Designing a minibinder against ubiquitin-like protein 5

Our target is ubiquitin-like protein 5, from Protostomia.

Here is the target sequence: MLEITCNDRLGKKVRVKCNPDDTIGDLKKLIAAQTGTRYDKIVLKKWYTIYKDNIKLADYEIHDGMNIELYYQ

And here is the starting binder: SLSLREKARQFYALAEGIYAKAKNAGAPPDPADVERLMRALMRIEEENPIDTPEEKRIFYAAEDVWIALYVASDNGDDPDTVLPYLDELRDATA

This is the structural model for those sequences.
């Protein structure tokens, strides 16, 4: 069980509990459910890595307490 | 040395060229081109503090162009999905 904080440019934080075996796509769906947004408009990145939907959180080495950047396109 | 605004204008020219190449080819943006654009964005951030609201507007507009080109490339989208972001960067650097 991981808790990930997603931060947007407005300073809004979305905290999401998830599993290392979840994909980025699964994480986007969790975020969408919490925010009332469309998961297909969500872009997640850290620094210059834009996270791809079909990759597991563990494969990106995303860990508990990590902050991730949240964008809507 | 160039200002953030001048570097962002150069970034715009590079990004517009990537869009135009994709548009003329009738294809999504080339991933190698998007990679070069990412590295240009990295250099801008490394070379310039991004602190003031004006600096943030300029840098975020450039970052959004890169993200839009990446998403279009990765999804296989029509490069025209990038046009609103190119317009905003042009306006931010006017």

Every structure and binding outcome we discuss is a computed prediction, and none has been measured.

We begin with F59S. Phe59, on the binder's third helix, only grazes the target's Tyr48. In silico, this substitution should raise affinity, so it enters the running best. Ser59 makes no lasting contact, but the binder's Glu45, already hydrogen-bonded to that tyrosine, now rests against it too. Removing the bulky ring may let this neighbour settle closer.

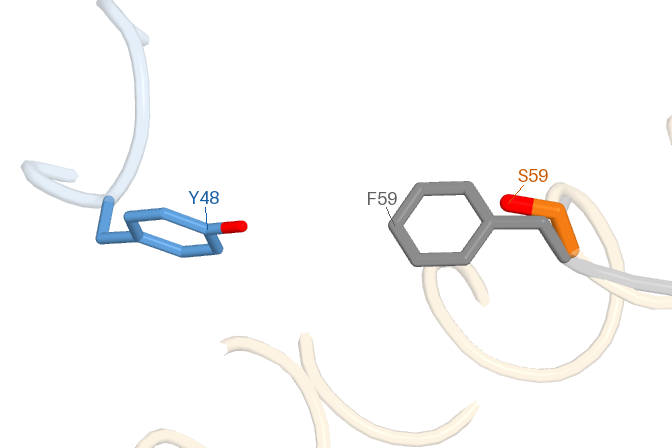
F59S beside target Tyr48, with the old side chain in gray, the new one in orange and the target residue in blue. Only one of the repeated predictions is pictured each time, with dashes for its possible hydrogen bonds; the description keeps to bonds found in a majority of the models.

Next comes A40V+Y60E+Y70F. Ala40, on the binder's second helix, has no stable contact, while on the third, Tyr60 lies against target Arg9 and Tyr70 against target Ile50. Introduced into the running best, the set produces a predicted gain in binding, and we carry all three forward. Val40 stays out of contact, Glu60 still meets Arg9, and Phe70 reaches target Lys52 as well as Ile50. A ring without a hydroxyl may fit those side chains' hydrocarbon surfaces better, though this variant alone cannot assign the credit.

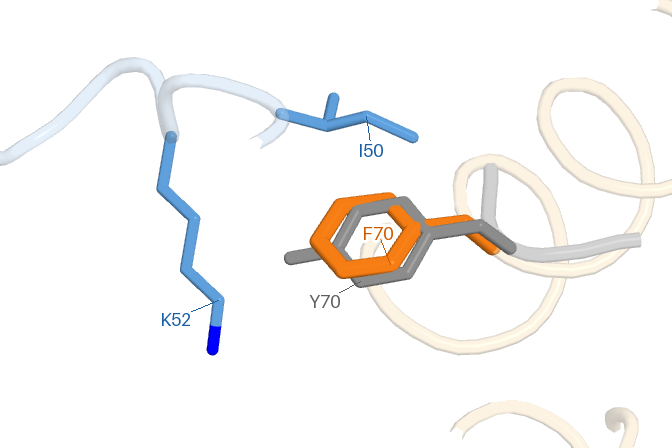
Y70F with target Ile50 and Lys52.

Now take D74N. The binder's Asp74 leans on target Lys52 and forms a salt bridge with it. In this variant, the modelled interaction is greatly weakened, and we keep aspartate. The binder can no longer be placed reliably, so we have no new contacts to inspect. Asparagine is about the same size but neutral, which suggests that the negative charge matters.

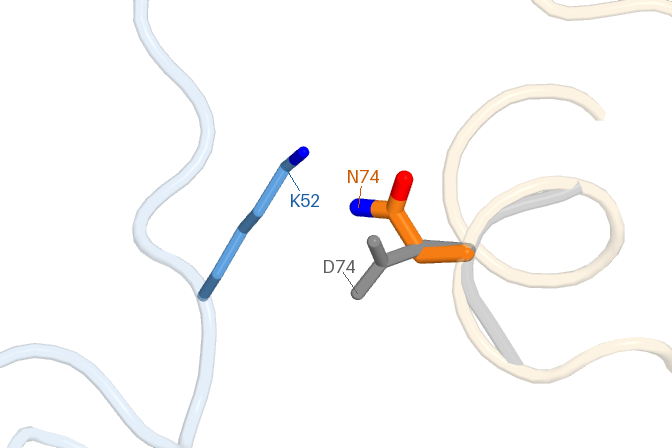
D74N overlaid on the earlier design's pose, next to target Lys52.

On the binder's fourth helix, Y85W replaces a tyrosine that touches target Gln73. Scoring it suggests essentially unchanged binding, and Tyr85 stays. Tryptophan rests on the same glutamine, so the larger ring seems to find nothing more to hold.

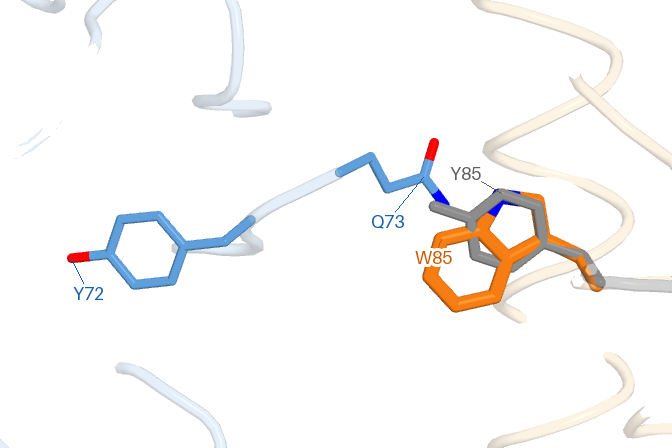
Y85W with target Tyr72 and Gln73.

Back on the third helix, consider E63R. Glu63 forms salt bridges with the target's Arg9 and Lys45, sits against Lys45 and Tyr71, and hydrogen-bonds to that tyrosine. It also lies near the like charge of target Glu69. In silico, the substitution should lower affinity sharply, and we leave it behind. No dependable complex emerges. Arginine might suit Glu69, but it would face the positive Arg9 and Lys45, probably trading attraction for repulsion.

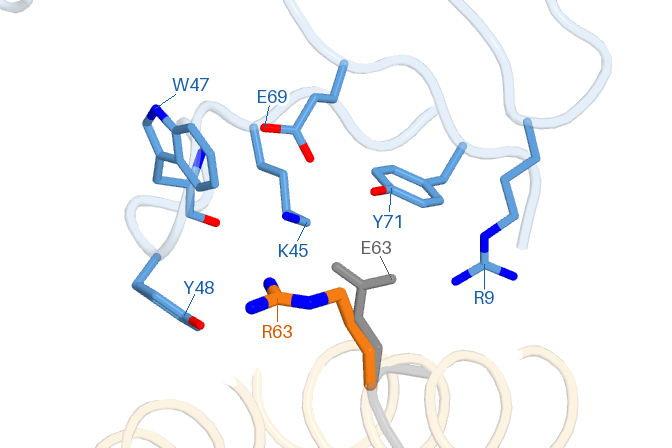
E63R overlaid on the earlier pose, among target Arg9, Lys45, Trp47, Tyr48, Glu69 and Tyr71.

W66Y+F70E changes two of the binder's rings. Trp66 covers target Lys45, Tyr48 and Ile50, and Phe70 covers target Ile50 and Lys52. Introduced into the running best, the pair produces a large predicted loss in binding and is dropped. The bound arrangement becomes uncertain. A smaller ring and a charged side chain plausibly give Ile50 poorer hydrophobic cover, whatever glutamate might gain from Lys52, but we cannot separate their effects.

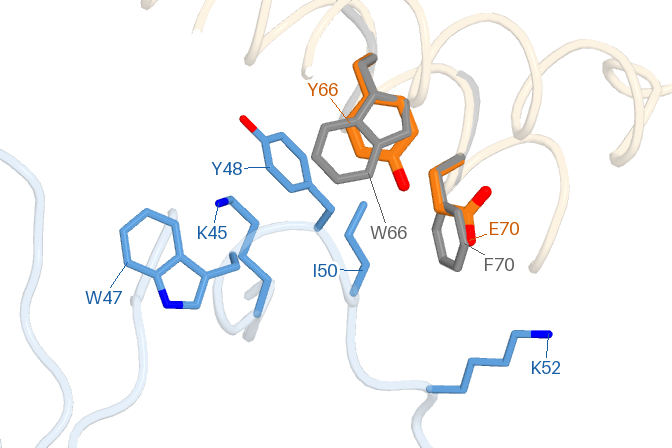
W66Y+F70E overlaid on the earlier pose, with target Lys45, Trp47, Tyr48, Ile50 and Lys52.

We turn to E60L+A68G+D74A. The binder's Glu60 touches target Arg9, Ala68 brushes target Gln73, and Asp74 pairs with target Lys52. In this variant, the computed interaction is much weaker, so the running best stands. With no trustworthy structure, we can only infer why. Losing the charge at position 74 echoes D74N, although glycine may also loosen the helix, and leucine offers arginine no polar partner.

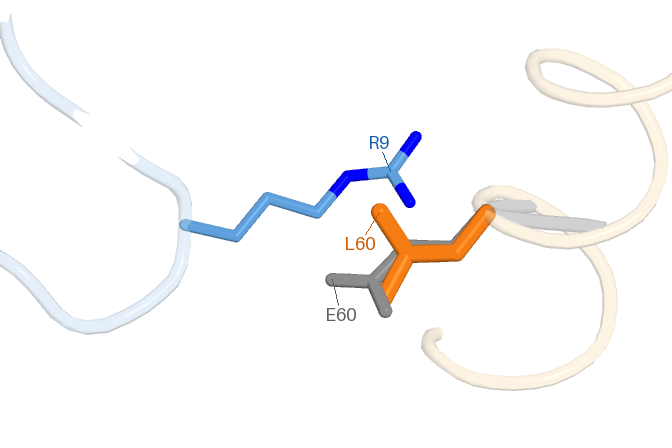
E60L overlaid on the earlier pose, beside target Arg9.

What about F70Y alone? It restores the starting residue where the binder's Phe70 meets target Ile50 and Lys52. Scoring it suggests far poorer binding, and we retain phenylalanine. The variant has no convincing placement on the target. This isolates a preference for phenylalanine in the running best, perhaps because the hydroxyl is costly to bury. Yet the starting design docks with tyrosine here, so the contacts do not explain the size of the drop.

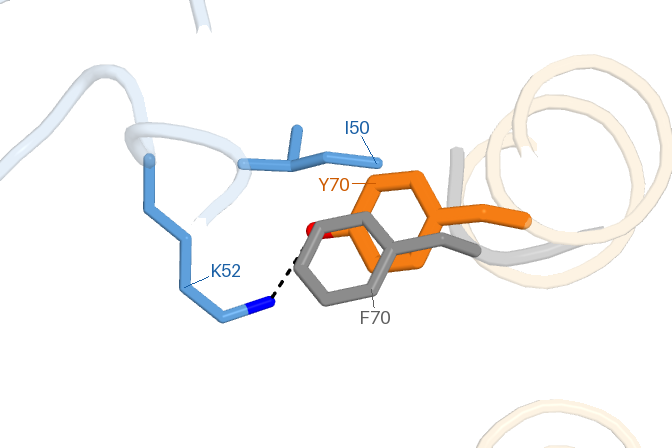
F70Y with target Ile50 and Lys52.

With I67W we reach the middle of the interface, where the binder's Ile67 nestles among target Val43, Lys45, Ile50, Tyr71 and Gln73. In silico, tryptophan should lower affinity a great deal, so isoleucine remains. The prediction settles on no clear binding mode. Most of these target residues sit on strands, which probably cannot make room for so large a ring.

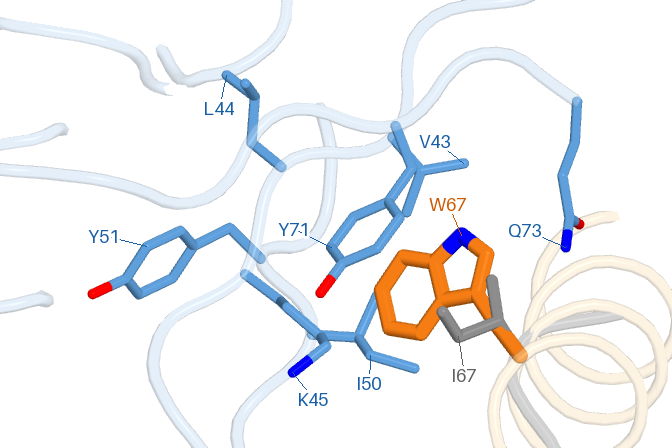
I67W overlaid on the earlier pose, among target Val43, Leu44, Lys45, Ile50, Tyr51, Tyr71 and Gln73.

D64N+I67R+Y85Q alters that isoleucine and two other binder residues. Asp64 has a salt bridge to target Arg9 and a backbone hydrogen bond with target Gln73, which Tyr85 also touches. Introduced into the running best, the combination produces a steep loss in predicted binding and is set aside. We get no reliable contacts. Burying arginine in a partly hydrophobic site beside target Lys45 is a likely cost, but the lost acid and ring could contribute.

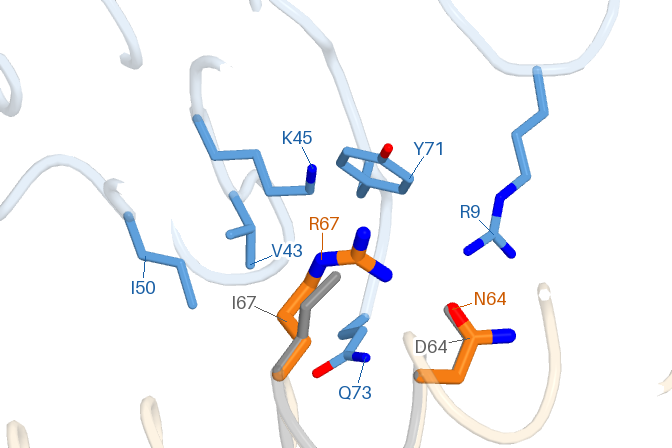
D64N+I67R overlaid on the earlier pose, with target Arg9, Val43, Lys45, Ile50, Tyr71 and Gln73.

Next is V71S. The binder's Val71, on the third helix, makes only glancing contact with target Val43 and Gln73. In this variant, the modelled interaction is severely weakened, and valine stays. The binder's position becomes doubtful, which such light contacts hardly explain. Perhaps valine shelters the neighbouring hydrophobic cluster from water, or supports the binder's own fold.

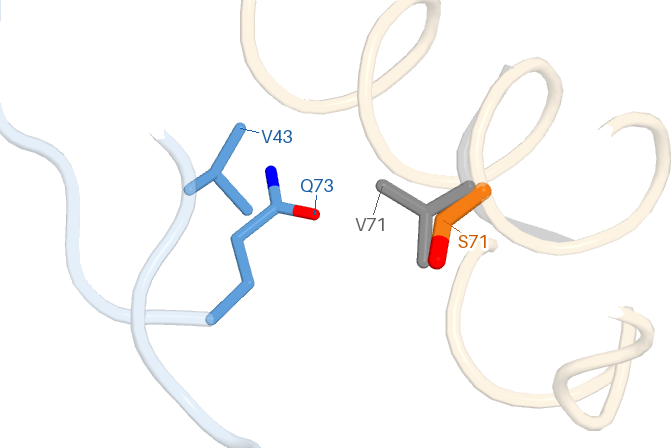
V71S overlaid on the earlier pose, near target Val43 and Gln73.

Now we have E45D+F70Y. Glu45, on the binder's second helix, touches and hydrogen-bonds to target Tyr48, while Phe70 lies across target Ile50 and Lys52. Scoring the pair suggests much poorer binding, and it is not adopted. There is no credible complex to examine. Since F70Y does this by itself, we learn little here about the shorter acid.

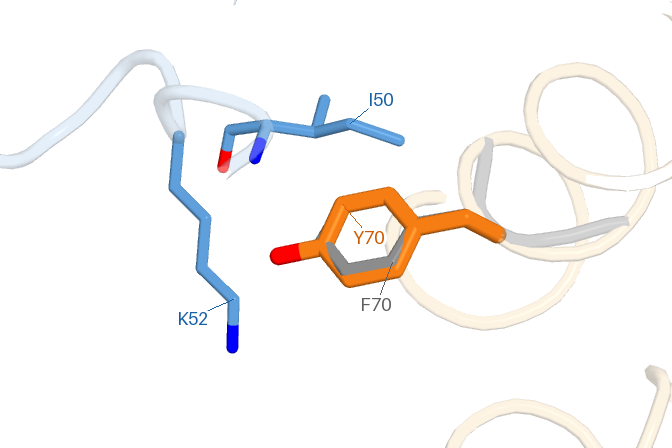
F70Y overlaid on the earlier pose, beside target Ile50 and Lys52.

In M38E+I67V, the binder's Met38 starts out against target Tyr48, and Ile67 in its niche by target Val43 and Ile50. In silico, the pair should reduce affinity substantially, so we keep neither. The docking is again unresolved. Glutamate may be a poor hydrophobic partner for the tyrosine ring, and valine may leave a gap in the niche. Either could account for the result.

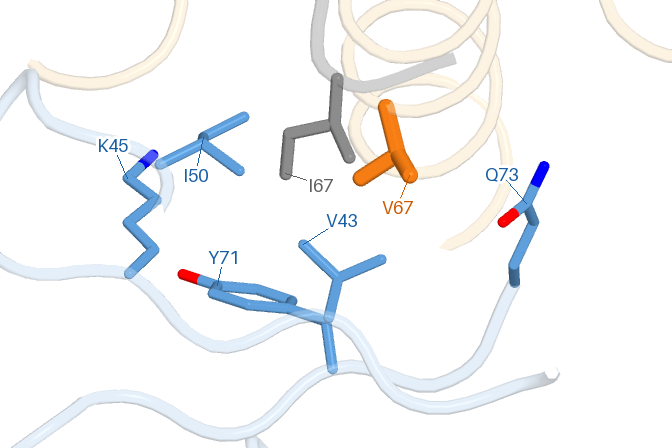
I67V among target Val43, Lys45, Ile50, Tyr71 and Gln73.

Consider M42R+E60Y. The binder's Met42 also rests on target Tyr48, and Glu60 on target Arg9. Introduced into the running best, these substitutions produce a large computed loss in binding and are discarded. No well-defined complex results. Tyrosine at position 60 is accommodated in the starting design, so suspicion falls on the charge replacing methionine, though that change is not tested alone.

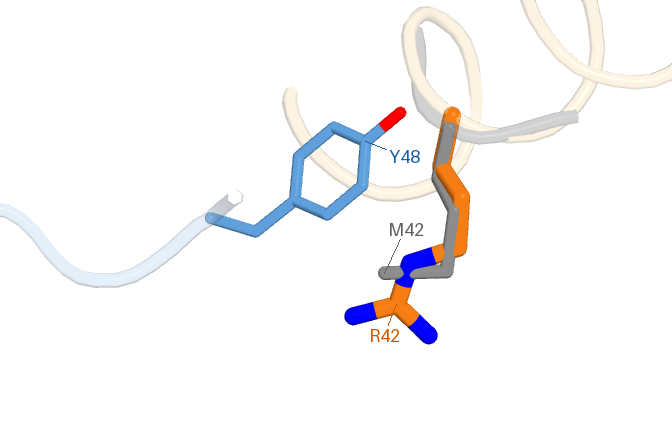
M42R beside target Tyr48.

E45D+E60Y combines two substitutions we have met, at the binder's Glu45, hydrogen-bonded to target Tyr48, and Glu60, lying against target Arg9. In this variant, the predicted interaction is strengthened, and it becomes the running best. Asp45 keeps both the hydrogen bond and the close contact with Tyr48. Tyr60 rests on Arg9 and adds a backbone hydrogen bond with it. That bond may help, as may a shorter, less flexible acid, but neither substitution is isolated. The result also points to F70Y and M42R as the likelier liabilities in the earlier pairings.

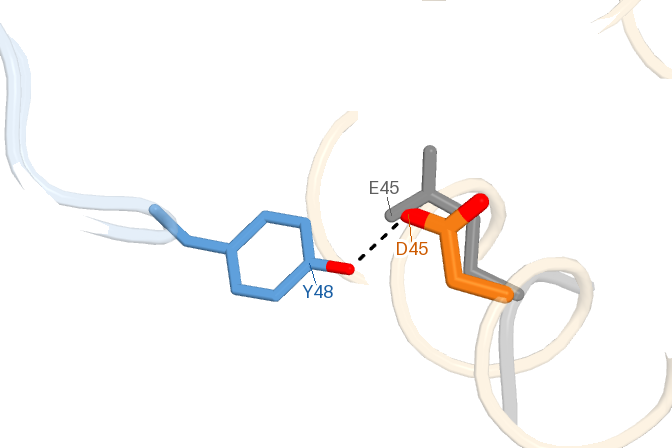
E45D beside target Tyr48.

From there we try D45G+D64N+Y85I. The binder's Asp45 holds target Tyr48, Asp64 links to target Arg9 and Gln73, and Tyr85 touches that glutamine. Scoring this set suggests far poorer binding, and the running best is unchanged. Gly45 and Ile85 make no persistent contact. Asn64 hydrogen-bonds to Arg9, but the salt bridge and the bond to Gln73 are gone. Elsewhere, the binder's Glu63 no longer presses against target Tyr71, nor Ile67 against Gln73. Weakening these outer attachments together seems to loosen the centre.

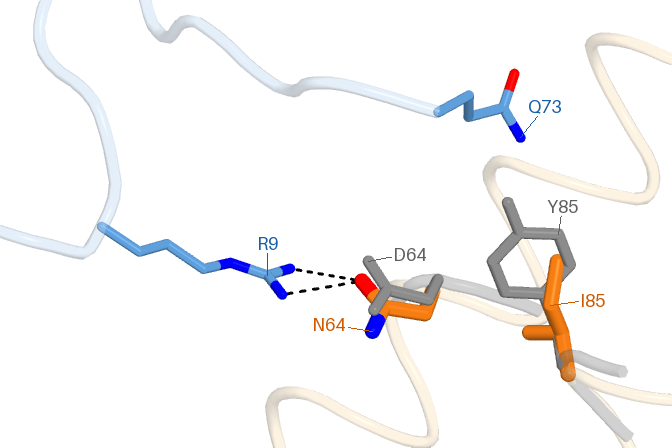
D64N+Y85I with target Arg9 and Gln73.

The best design overall is therefore the E45D+E60Y variant, which is predicted to bind far better than the start, with a confidently modelled interface. Because position 60 returns to tyrosine, its net change is A40V+E45D+F59S+Y70F.

Here is its sequence: SLSLREKARQFYALAEGIYAKAKNAGAPPDPADVERLMRVLMRIDEENPIDTPEEKRISYAAEDVWIALFVASDNGDDPDTVLPYLDELRDATA

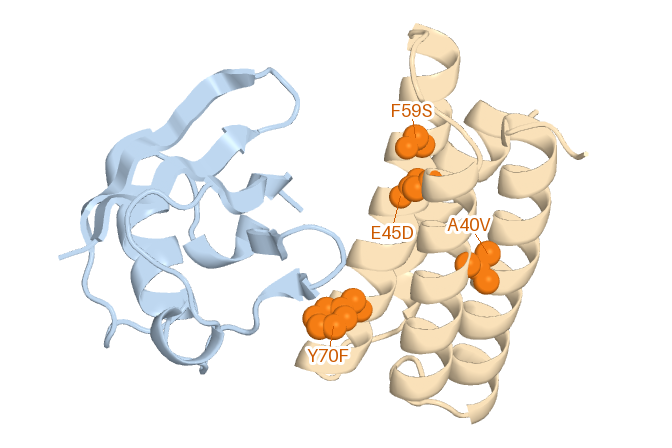
The final complex, with the target in pale blue, the binder in pale orange and the side chains that differ from the start as orange spheres.

So what does this target want? The predictions favor a closely fitted hydrophobic centre on the binder's third helix, with Trp66, Ile67 and Phe70 around target Ile50, and Val71 alongside. They favor acids flanking that centre: Glu63 for target Arg9 and Lys45, Asp64 for target Arg9, and Asp74 for target Lys52. Around target Tyr48, they favor the binder's nonpolar Met38, Leu41 and Met42, a hydrogen-bonding acid at position 45, and serine over phenylalanine at 59. At the binder's edges, tyrosine is suitable at 60, and either tyrosine or tryptophan at 85.

The predictions argue against reversing the charge at binder position 63, neutralizing 74, crowding 67 with a large ring, or putting a hydroxyl at 70 or 71. Less directly, because the evidence comes from combined substitutions, they also argue against placing charges in the hydrophobic contacts or stripping away several outer contacts at once.